Scientist: The target is an AAA family ATPase from Sphingomonadales: MGLSGPRRFAITGAPGAGKSTLIEALTARGWNVVTESARAILQRPGGMELRENDPHGFALAMLEADRAIFEEAMPGQTLIFDRGFADIIAFLRIEKVPVSDVFEKACQHLRFDAPVFRAPAWKGIYRQDDQRIQTWDEAVESDRQCTKAWREFGYELLDLPLASVEERVAFVERHLGPDHWPKT

The starting minibinder is: PFEKLAARLRRNLPPRDFATVERYMNDADAEYARTGDKRVISAAFDRVRQYLQDQGYDYVSILF

In silico complex, binder last:
């Protein structure tokens, strides 16, 4: 039982839908969370310029960062990715940048485990506890494009409840099953 | 070089915050036009990011 291959789960969905709070709570519970690669790249010198002036190159940087972690996962590990390869396709579509073959191949071949969780666009908390700089309509469109991209690659998405972070953590842990729970 | 970013930030930031980041971008454009030094453009992108972070914005939401 302890020699199974690595398991890799993903959380996708709208910005401003409580995903960051959930990710922090899962980390505090001992889960191995892979933070979204966009944030890491943007924090580097030149990252925002890359995104603005070379969005395809920005997408490639995200792909390479996520692929490295995906491929380095060890037997017995369970990883929860804050966004996955299909989210990169959604980004390119939102930016109206052609999706080159490498992104489609990554989605086809580097497969996340079921279920994939979706943080639905959630008007009740949008603008509640943070300065949001996307409009509600932009958040809804991001959610739609992410959902579409994941479904195009054969994933069924499991919607997180519109509920407290504690209820969302319990939902995730229940659907992953006790065999994957962190040992600490 | 800032055209798309400026349009997005104008649409989405309060006017006071937009005025600040617009100044960074305009100053960099003017200096680049005078000197040809592309490093001032790169520095302005980094300064905009830092400002957004310092103000508590989720800058990933703007850019993703």
């Amino acid at each position: 039982m302890g020699l199974s291959g690595p398991r890799r789960f993903a959380i996708t969905g709208a910005p401003g839908a409580g995903k960051s709070t959930l990710i922090e709570a899962l980390t505090a519970r001992g889960w191995n969370v892979v933070t979204e690669s966009a944030r890491a790249i943007l924090q580097r010198p030149g990252g925002m310029e890359l995104r603005e002036n070379d969005p395809h190159g920005f997408a490639l940087a995200m792909l390479e960062a996520d692929r490295a972690i995906f491929e380095e996962a060890m037997p017995g590990q369970t990883l929860i990715f804050d966004r996955g390869f299909a989210d990169i396709i959604a980004f390119l579509r939102i930016e109206k940048v052609p999706v080159s073959d490498v992104f489609e191949k990554a989605c086809q071949h580097l497969r996340f485990d079921a279920p994939v969780f979706r943080a639905p666009a959630w008007k009740g908390i949008y603008r509640q506890d943070d300065q949001r700089i996307q409009t509600w309509d932009e958040a809804v469109e991001s959610d739609r494009q992410c959902t579409k991209a994941w479904r195009e690659f054969g994933y069924e998405l499991l919607d997180l409840p519109l509920a407290s972070v504690e209820e969302r953590v319990a939902f995730v842990e229940r659907h992953l099953g006790p065999d994957h729970w962190p040992k600490t | 070089p800032f055209e798309k970013l400026a349009a997005r930030l104008r649409r989405n930031l309060p006017p006071r915050d937009f005025a600040t980041v617009e100044r960074y971008m305009n100053d960099a454009d003017a200096e680049y036009a005078r000197t040809g030094d592309k490093r001032v453009i790169s520095a302005a992108f980094d300064r905009v990011r830092q400002y957004l972070q310092d103000q508590g914005y989720d800058y990933v939401s703007i850019l993703f």

Colleague: The structures and outcomes here all come from computational prediction and assessment of the interface, not from measurement.

Scientist: What does p.Asn12Gln do in the binder's first helix?

Colleague: Asn12 rests against the target's Ile133 and hydrogen-bonds to its backbone. Predicted binding is essentially unchanged, so the parent stays. The longer Gln12 only grazes the target, suggesting that the Ile133 contact is dispensable.

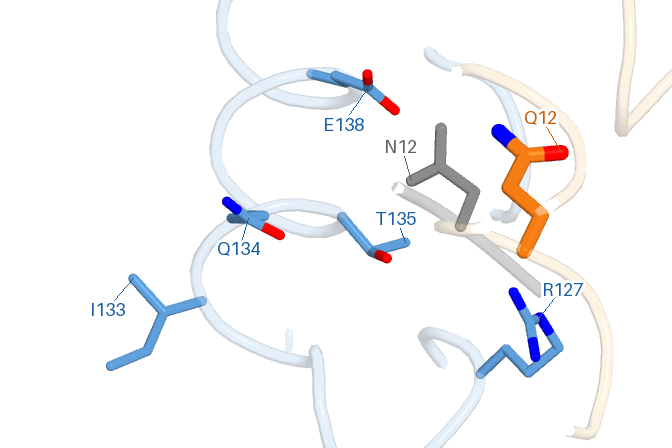
Close-up of p.Asn12Gln with target Ile133 and Glu138, showing the old side chain in gray, the new in orange and target residues in blue. Here and below, any dashes link polar atoms that lie close in one sampled model; the text follows the consensus of the predictions, so the two can differ.

Scientist: And p.Phe64Ala, at the binder's C-terminus?

Colleague: Phe64 lies against the target's Arg83 and Phe91. Predicted binding is much weaker. The binder adopts a different pose, with Ala64 hardly reaching the target. The ring probably anchors this end, which a methyl group cannot do.

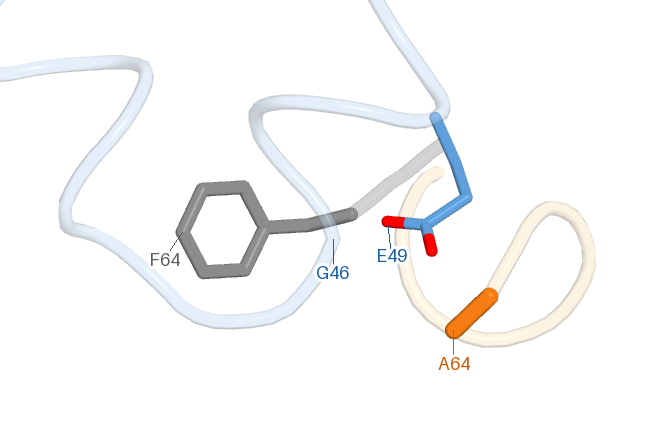
Close-up of p.Phe64Ala with target Gly46 and Glu49, the parent overlaid on the new pose.

Scientist: What about p.Arg8Lys + p.Tyr57Pro + p.Val60Ala?

Colleague: Arg8, in the first helix, forms salt bridges with the target's Glu52 and Glu95. Tyr57, in a loop, meets target Gln131 and Ile133, while Val60, in the last helix, meets target Arg39. The set is computed to be very unfavorable. The pose shifts, Lys8 pairs with target Glu138 instead, Pro57 loses steady contact and Ala60 only brushes Arg39. Any of these could contribute.

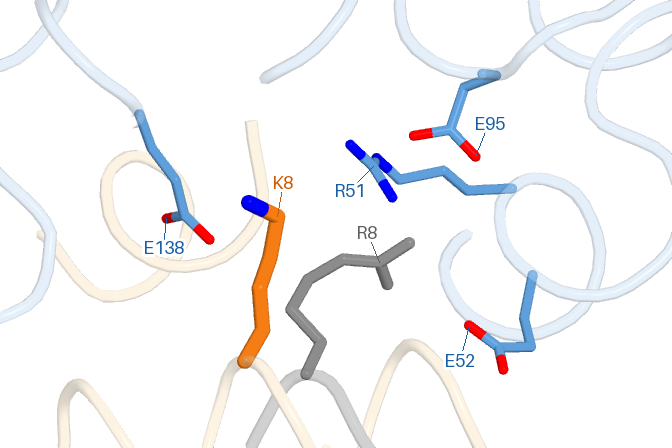
Close-up of p.Arg8Lys with target Arg51, Glu52, Glu95 and Glu138.

Scientist: How does p.Leu5Phe + p.Asp46Val + p.Phe64Gln fare?

Colleague: Leu5, in the first helix, contacts the target's Met48 and Glu52. Asp46, in the third, touches target Pro45 and hydrogen-bonds to the Gly46 backbone, and Phe64 sits against target Arg83 and Phe91. Predicted binding is far weaker. The binder docks differently, with all three replacements scarcely in contact. Losing the Phe64 ring might suffice, though the others may add to it.

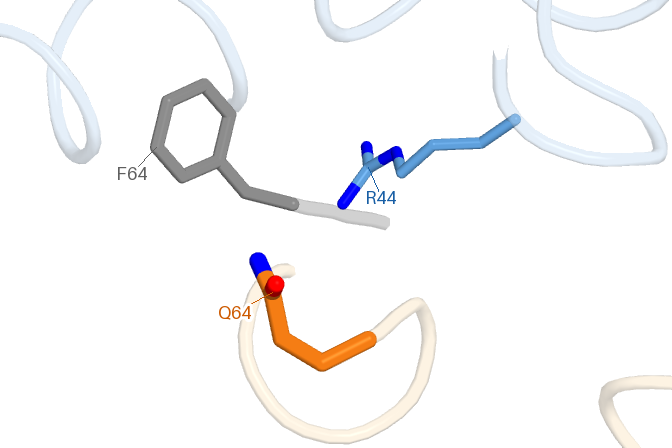
Close-up of p.Phe64Gln with target Arg44, the parent overlaid on the new pose.

Scientist: What happens with p.Ser42Asn in the third helix?

Colleague: Ser42 hydrogen-bonds to the target's Glu49. The mutation is computed to be unfavorable. Asn42 loses that bond, and the binder's Val48 leaves target Met48. The short hydroxyl seems better placed for the carboxylate than an amide is.

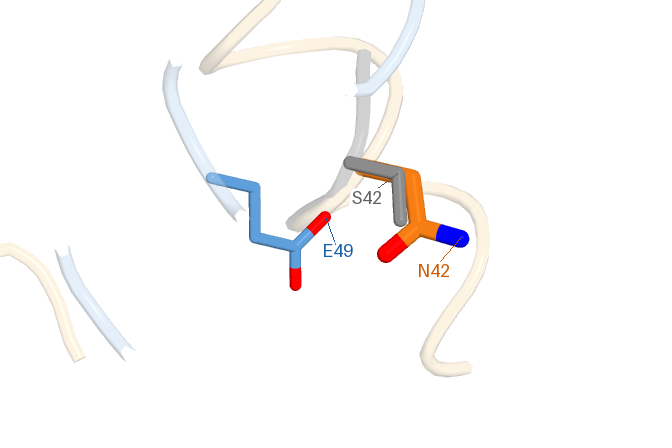
Close-up of p.Ser42Asn with target Glu49.

Scientist: And p.Ser42Ala + p.Arg49Trp + p.Leu63Glu?

Colleague: Besides Ser42's bond, this involves Arg49, which lies along the target's Gln43 and Met48, and Leu63 in the last helix, which contacts target Met48 and Arg51. Predicted binding comes out much weaker. Trp49 reaches target Leu42 and Glu63 forms a salt bridge with Arg51, but Ala42 cannot bond to Glu49 and position 63 leaves Met48. Those losses may outweigh the gains, though no single mutation can be blamed.

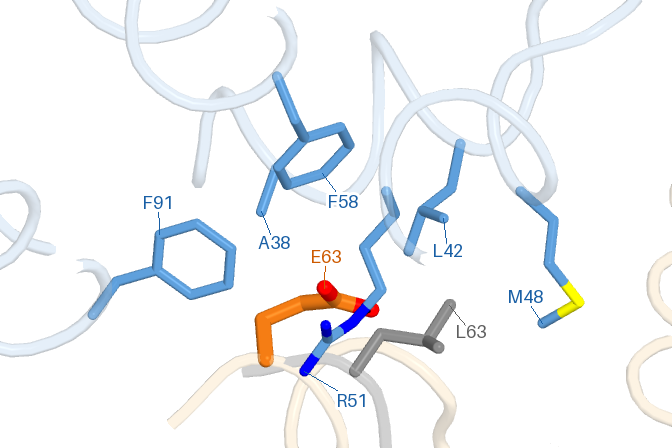
Close-up of p.Leu63Glu with target Leu42, Met48 and Arg51.

Scientist: What does p.Phe45Ile give?

Colleague: Phe45, in the third helix, covers the target's Met48, Glu49 and Glu52. The mutation is computed to be highly unfavorable. No reliable pose emerges, so the new contacts are unknown. A branched side chain may be a poor substitute for a flat ring.

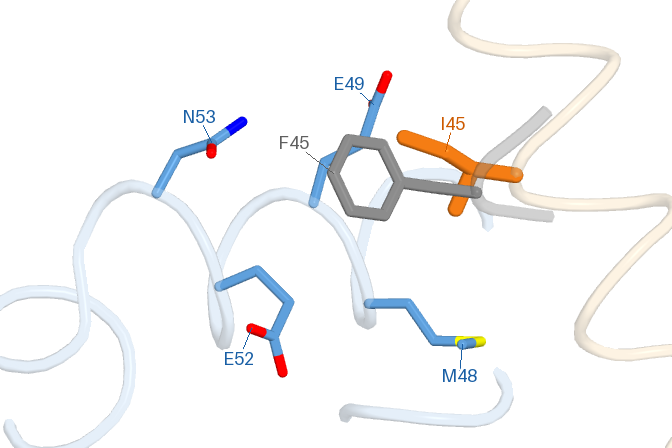
Close-up of p.Phe45Ile with target Met48, Glu49 and Glu52.

Scientist: How about p.Asp58Lys + p.Ser61Tyr + p.Phe64Trp?

Colleague: Asp58, in the loop, forms salt bridges with the target's Arg39 and Arg132. Ser61, in the last helix, skims target Pro15 and Gln134, and Phe64 has its usual partners. Predicted binding is weaker. Tyr61 reaches target Leu42, and Trp64 fits broadly among target residues including Met62, Asp87 and Phe91. However, Lys58 loses both salt bridges. Putting a positive charge near arginines plausibly costs something, but tryptophan's own effect remains unresolved.

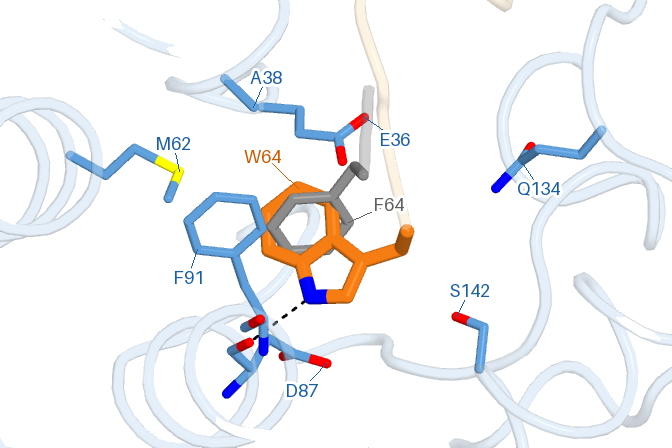
Close-up of p.Phe64Trp with target Ala38, Met62, Asp87 and Phe91.

Scientist: What of p.Gly56Asn, in the same loop?

Colleague: Gly56 only grazes the target's Gln131. Predicted binding is about the same, and the starting design remains the parent. Asn56 is equally peripheral. The binder's Asp58 loses its bridge to target Arg39, so that pairing alone appears nonessential.

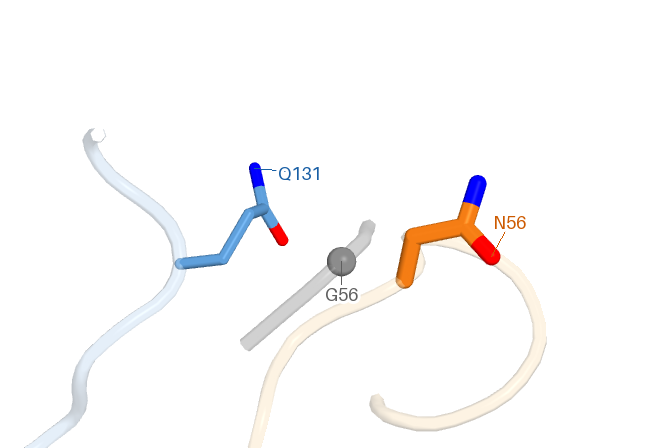
Close-up of p.Gly56Asn with target Gln131.

Scientist: And p.Asn12His?

Colleague: Asn12, as before, engages the target's Ile133. This mutation is computed to be favorable, and the design becomes the parent. The pose shifts, with His12 resting on target Thr135 and hydrogen-bonding to Glu138, while the binder's Arg8 releases target Glu52. The imidazole apparently combines a packing surface with a well-placed donor in a way glutamine does not.

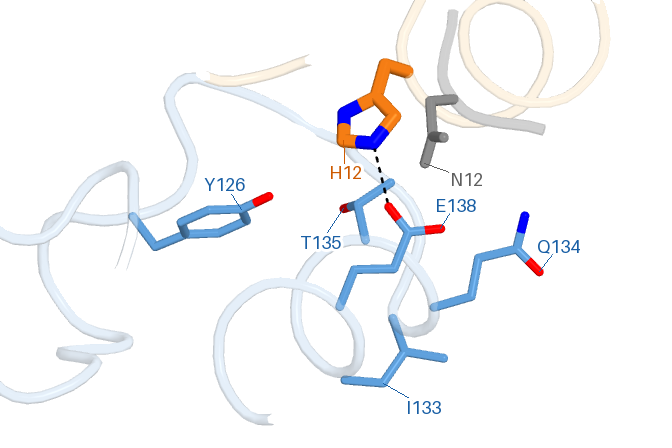
Close-up of p.Asn12His with target Ile133, Thr135 and Glu138.

Scientist: With His12 in place, what does p.Arg49Phe do?

Colleague: Arg49 runs alongside the target's Gln43 and Met48. Predicted binding hardly changes, so the parent is kept. Phe49 retains both contacts and adds target Leu42, while the binder's Leu63 slips off Met48 as the pose shifts. Position 49 seems to supply packing without needing a positive charge.

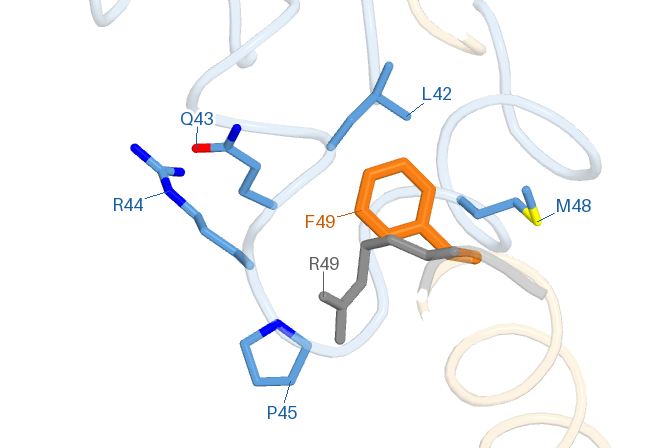
Close-up of p.Arg49Phe with target Leu42, Gln43 and Met48.

Scientist: What about p.Phe45Ile on this parent?

Colleague: Phe45 still spans the target's Met48, Glu49 and Glu52. Predicted binding is again far weaker. Ile45 keeps the first two but misses Glu52, and the binder's Asp46 comes away from target Pro45 and Gly46. The ring probably helps seat this part of the helix.

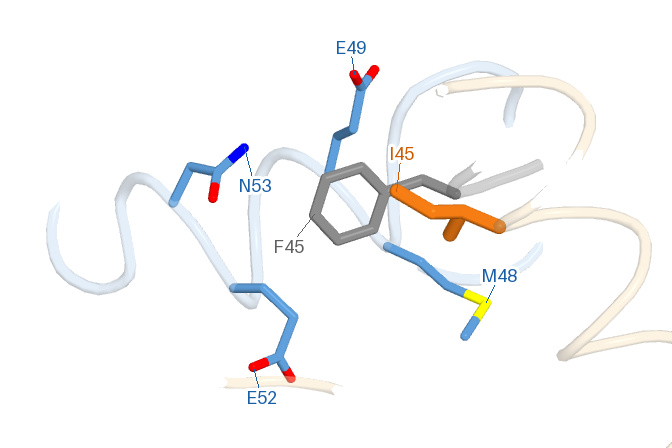
Close-up of p.Phe45Ile with target Met48, Glu49 and Glu52.

Scientist: And p.Phe45Leu + p.Arg49Glu + p.Ser61Glu?

Colleague: Phe45 and Arg49 both contact the target's Met48, along with their other partners, while Ser61 just brushes target Pro15. The combination is computed to be strongly unfavorable. Leu45 keeps only target Glu49, and Glu49 of the binder keeps only Met48. Glu61 gains a hydrogen bond to the target's Gly16 backbone, but Asp46 detaches again. That resembles the isoleucine result and points to the missing ring, though the added charges could also matter.

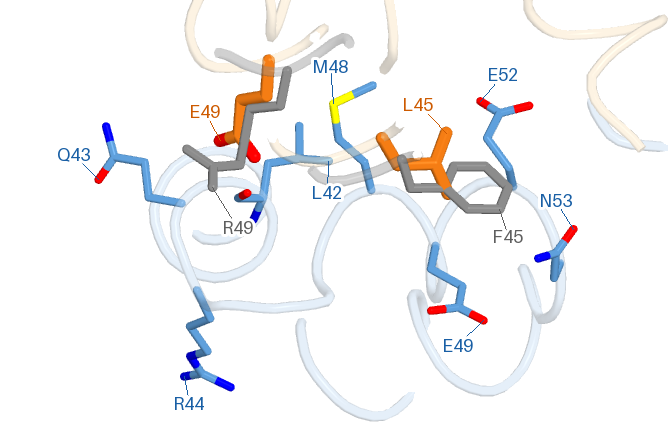
Close-up of p.Phe45Leu + p.Arg49Glu with target Gln43, Met48, Glu49 and Glu52.

Scientist: How does p.Val60Gln turn out?

Colleague: In this parent, Val60 sits against the target's Arg39 and Leu42. Predicted binding is weaker. Gln60 hydrogen-bonds to target Glu36 and Arg39 but leaves Leu42, and the binder's Phe64 loses a contact with target Ala38. Polar groups must shed water to pair up, so the new bonds may not repay the lost nonpolar packing.

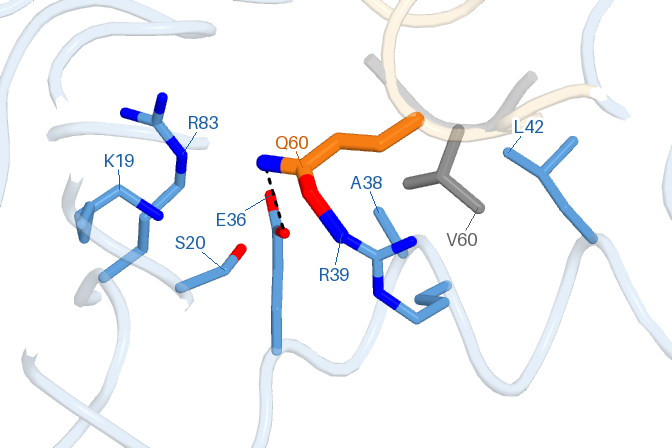
Close-up of p.Val60Gln with target Glu36, Arg39 and Leu42.

Scientist: What about p.Pro14Ile + p.Phe45Tyr + p.Gln53Glu?

Colleague: Pro14, in a loop, and Gln53, in the third helix, make no lasting target contact, while Phe45 covers the target's Met48, Glu49 and Glu52. Predicted binding is stronger, and all three mutations are carried forward. Tyr45 preserves the ring's contacts and adds a hydrogen bond to target Asn53. Ile14 and Glu53 stay out of the interface. The hydroxyl is the likeliest explanation, but no design isolates it.

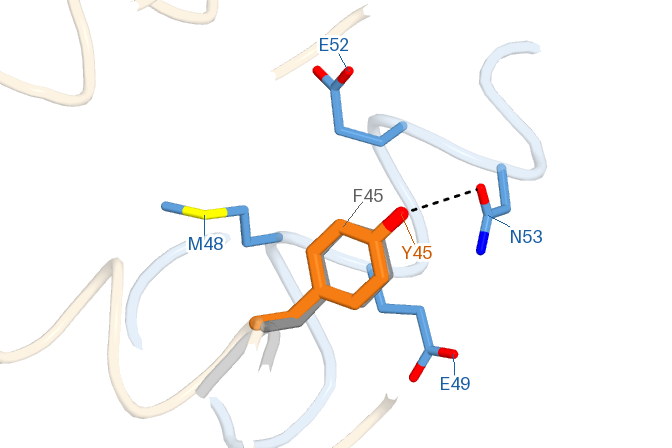
Close-up of p.Phe45Tyr with target Met48, Glu49, Glu52 and Asn53.

Scientist: Which design is best overall?

Colleague: The one carrying p.Asn12His + p.Pro14Ile + p.Phe45Tyr + p.Gln53Glu. Its predicted binding is much stronger than the starting design's, and its interface is modelled with confidence.

Its sequence is: PFEKLAARLRRHLIPRDFATVERYMNDADAEYARTGDKRVISAAYDRVRQYLEDQGYDYVSILF

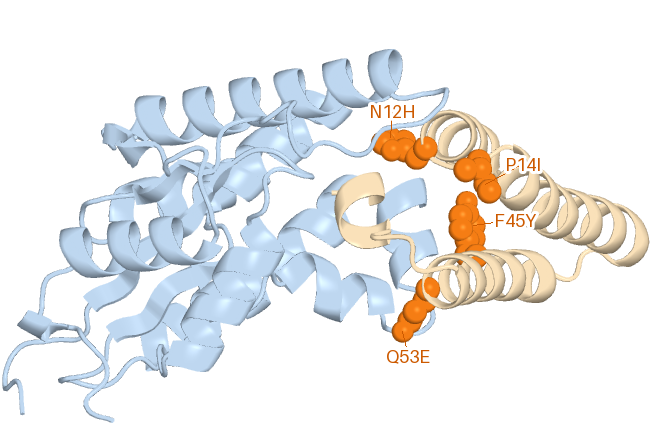
The whole final complex, with the target pale blue, the binder pale orange and side chains that differ from the start as orange spheres.

Scientist: So what does this target want from a binder?

Colleague: The predictions favor aromatic rings at binder positions 45, over the target's Met48, Glu49 and Glu52, and 64, against its Arg83 and Phe91. The best design also surrounds target Met48 with Leu5, Val48, Leu63 and Arg49, where phenylalanine serves about equally. Position 60 suits a compact nonpolar side chain beside target Leu42.

Among polar contacts, they favor serine at 42 for target Glu49, histidine at 12 for target Glu138 and probably tyrosine at 45 for target Asn53. Arg8 and Asp58 complement target charges, though neither is changed alone. The predictions argue against removing either ring, replacing Ser42 with asparagine, or trading nonpolar packing for extra polar contacts.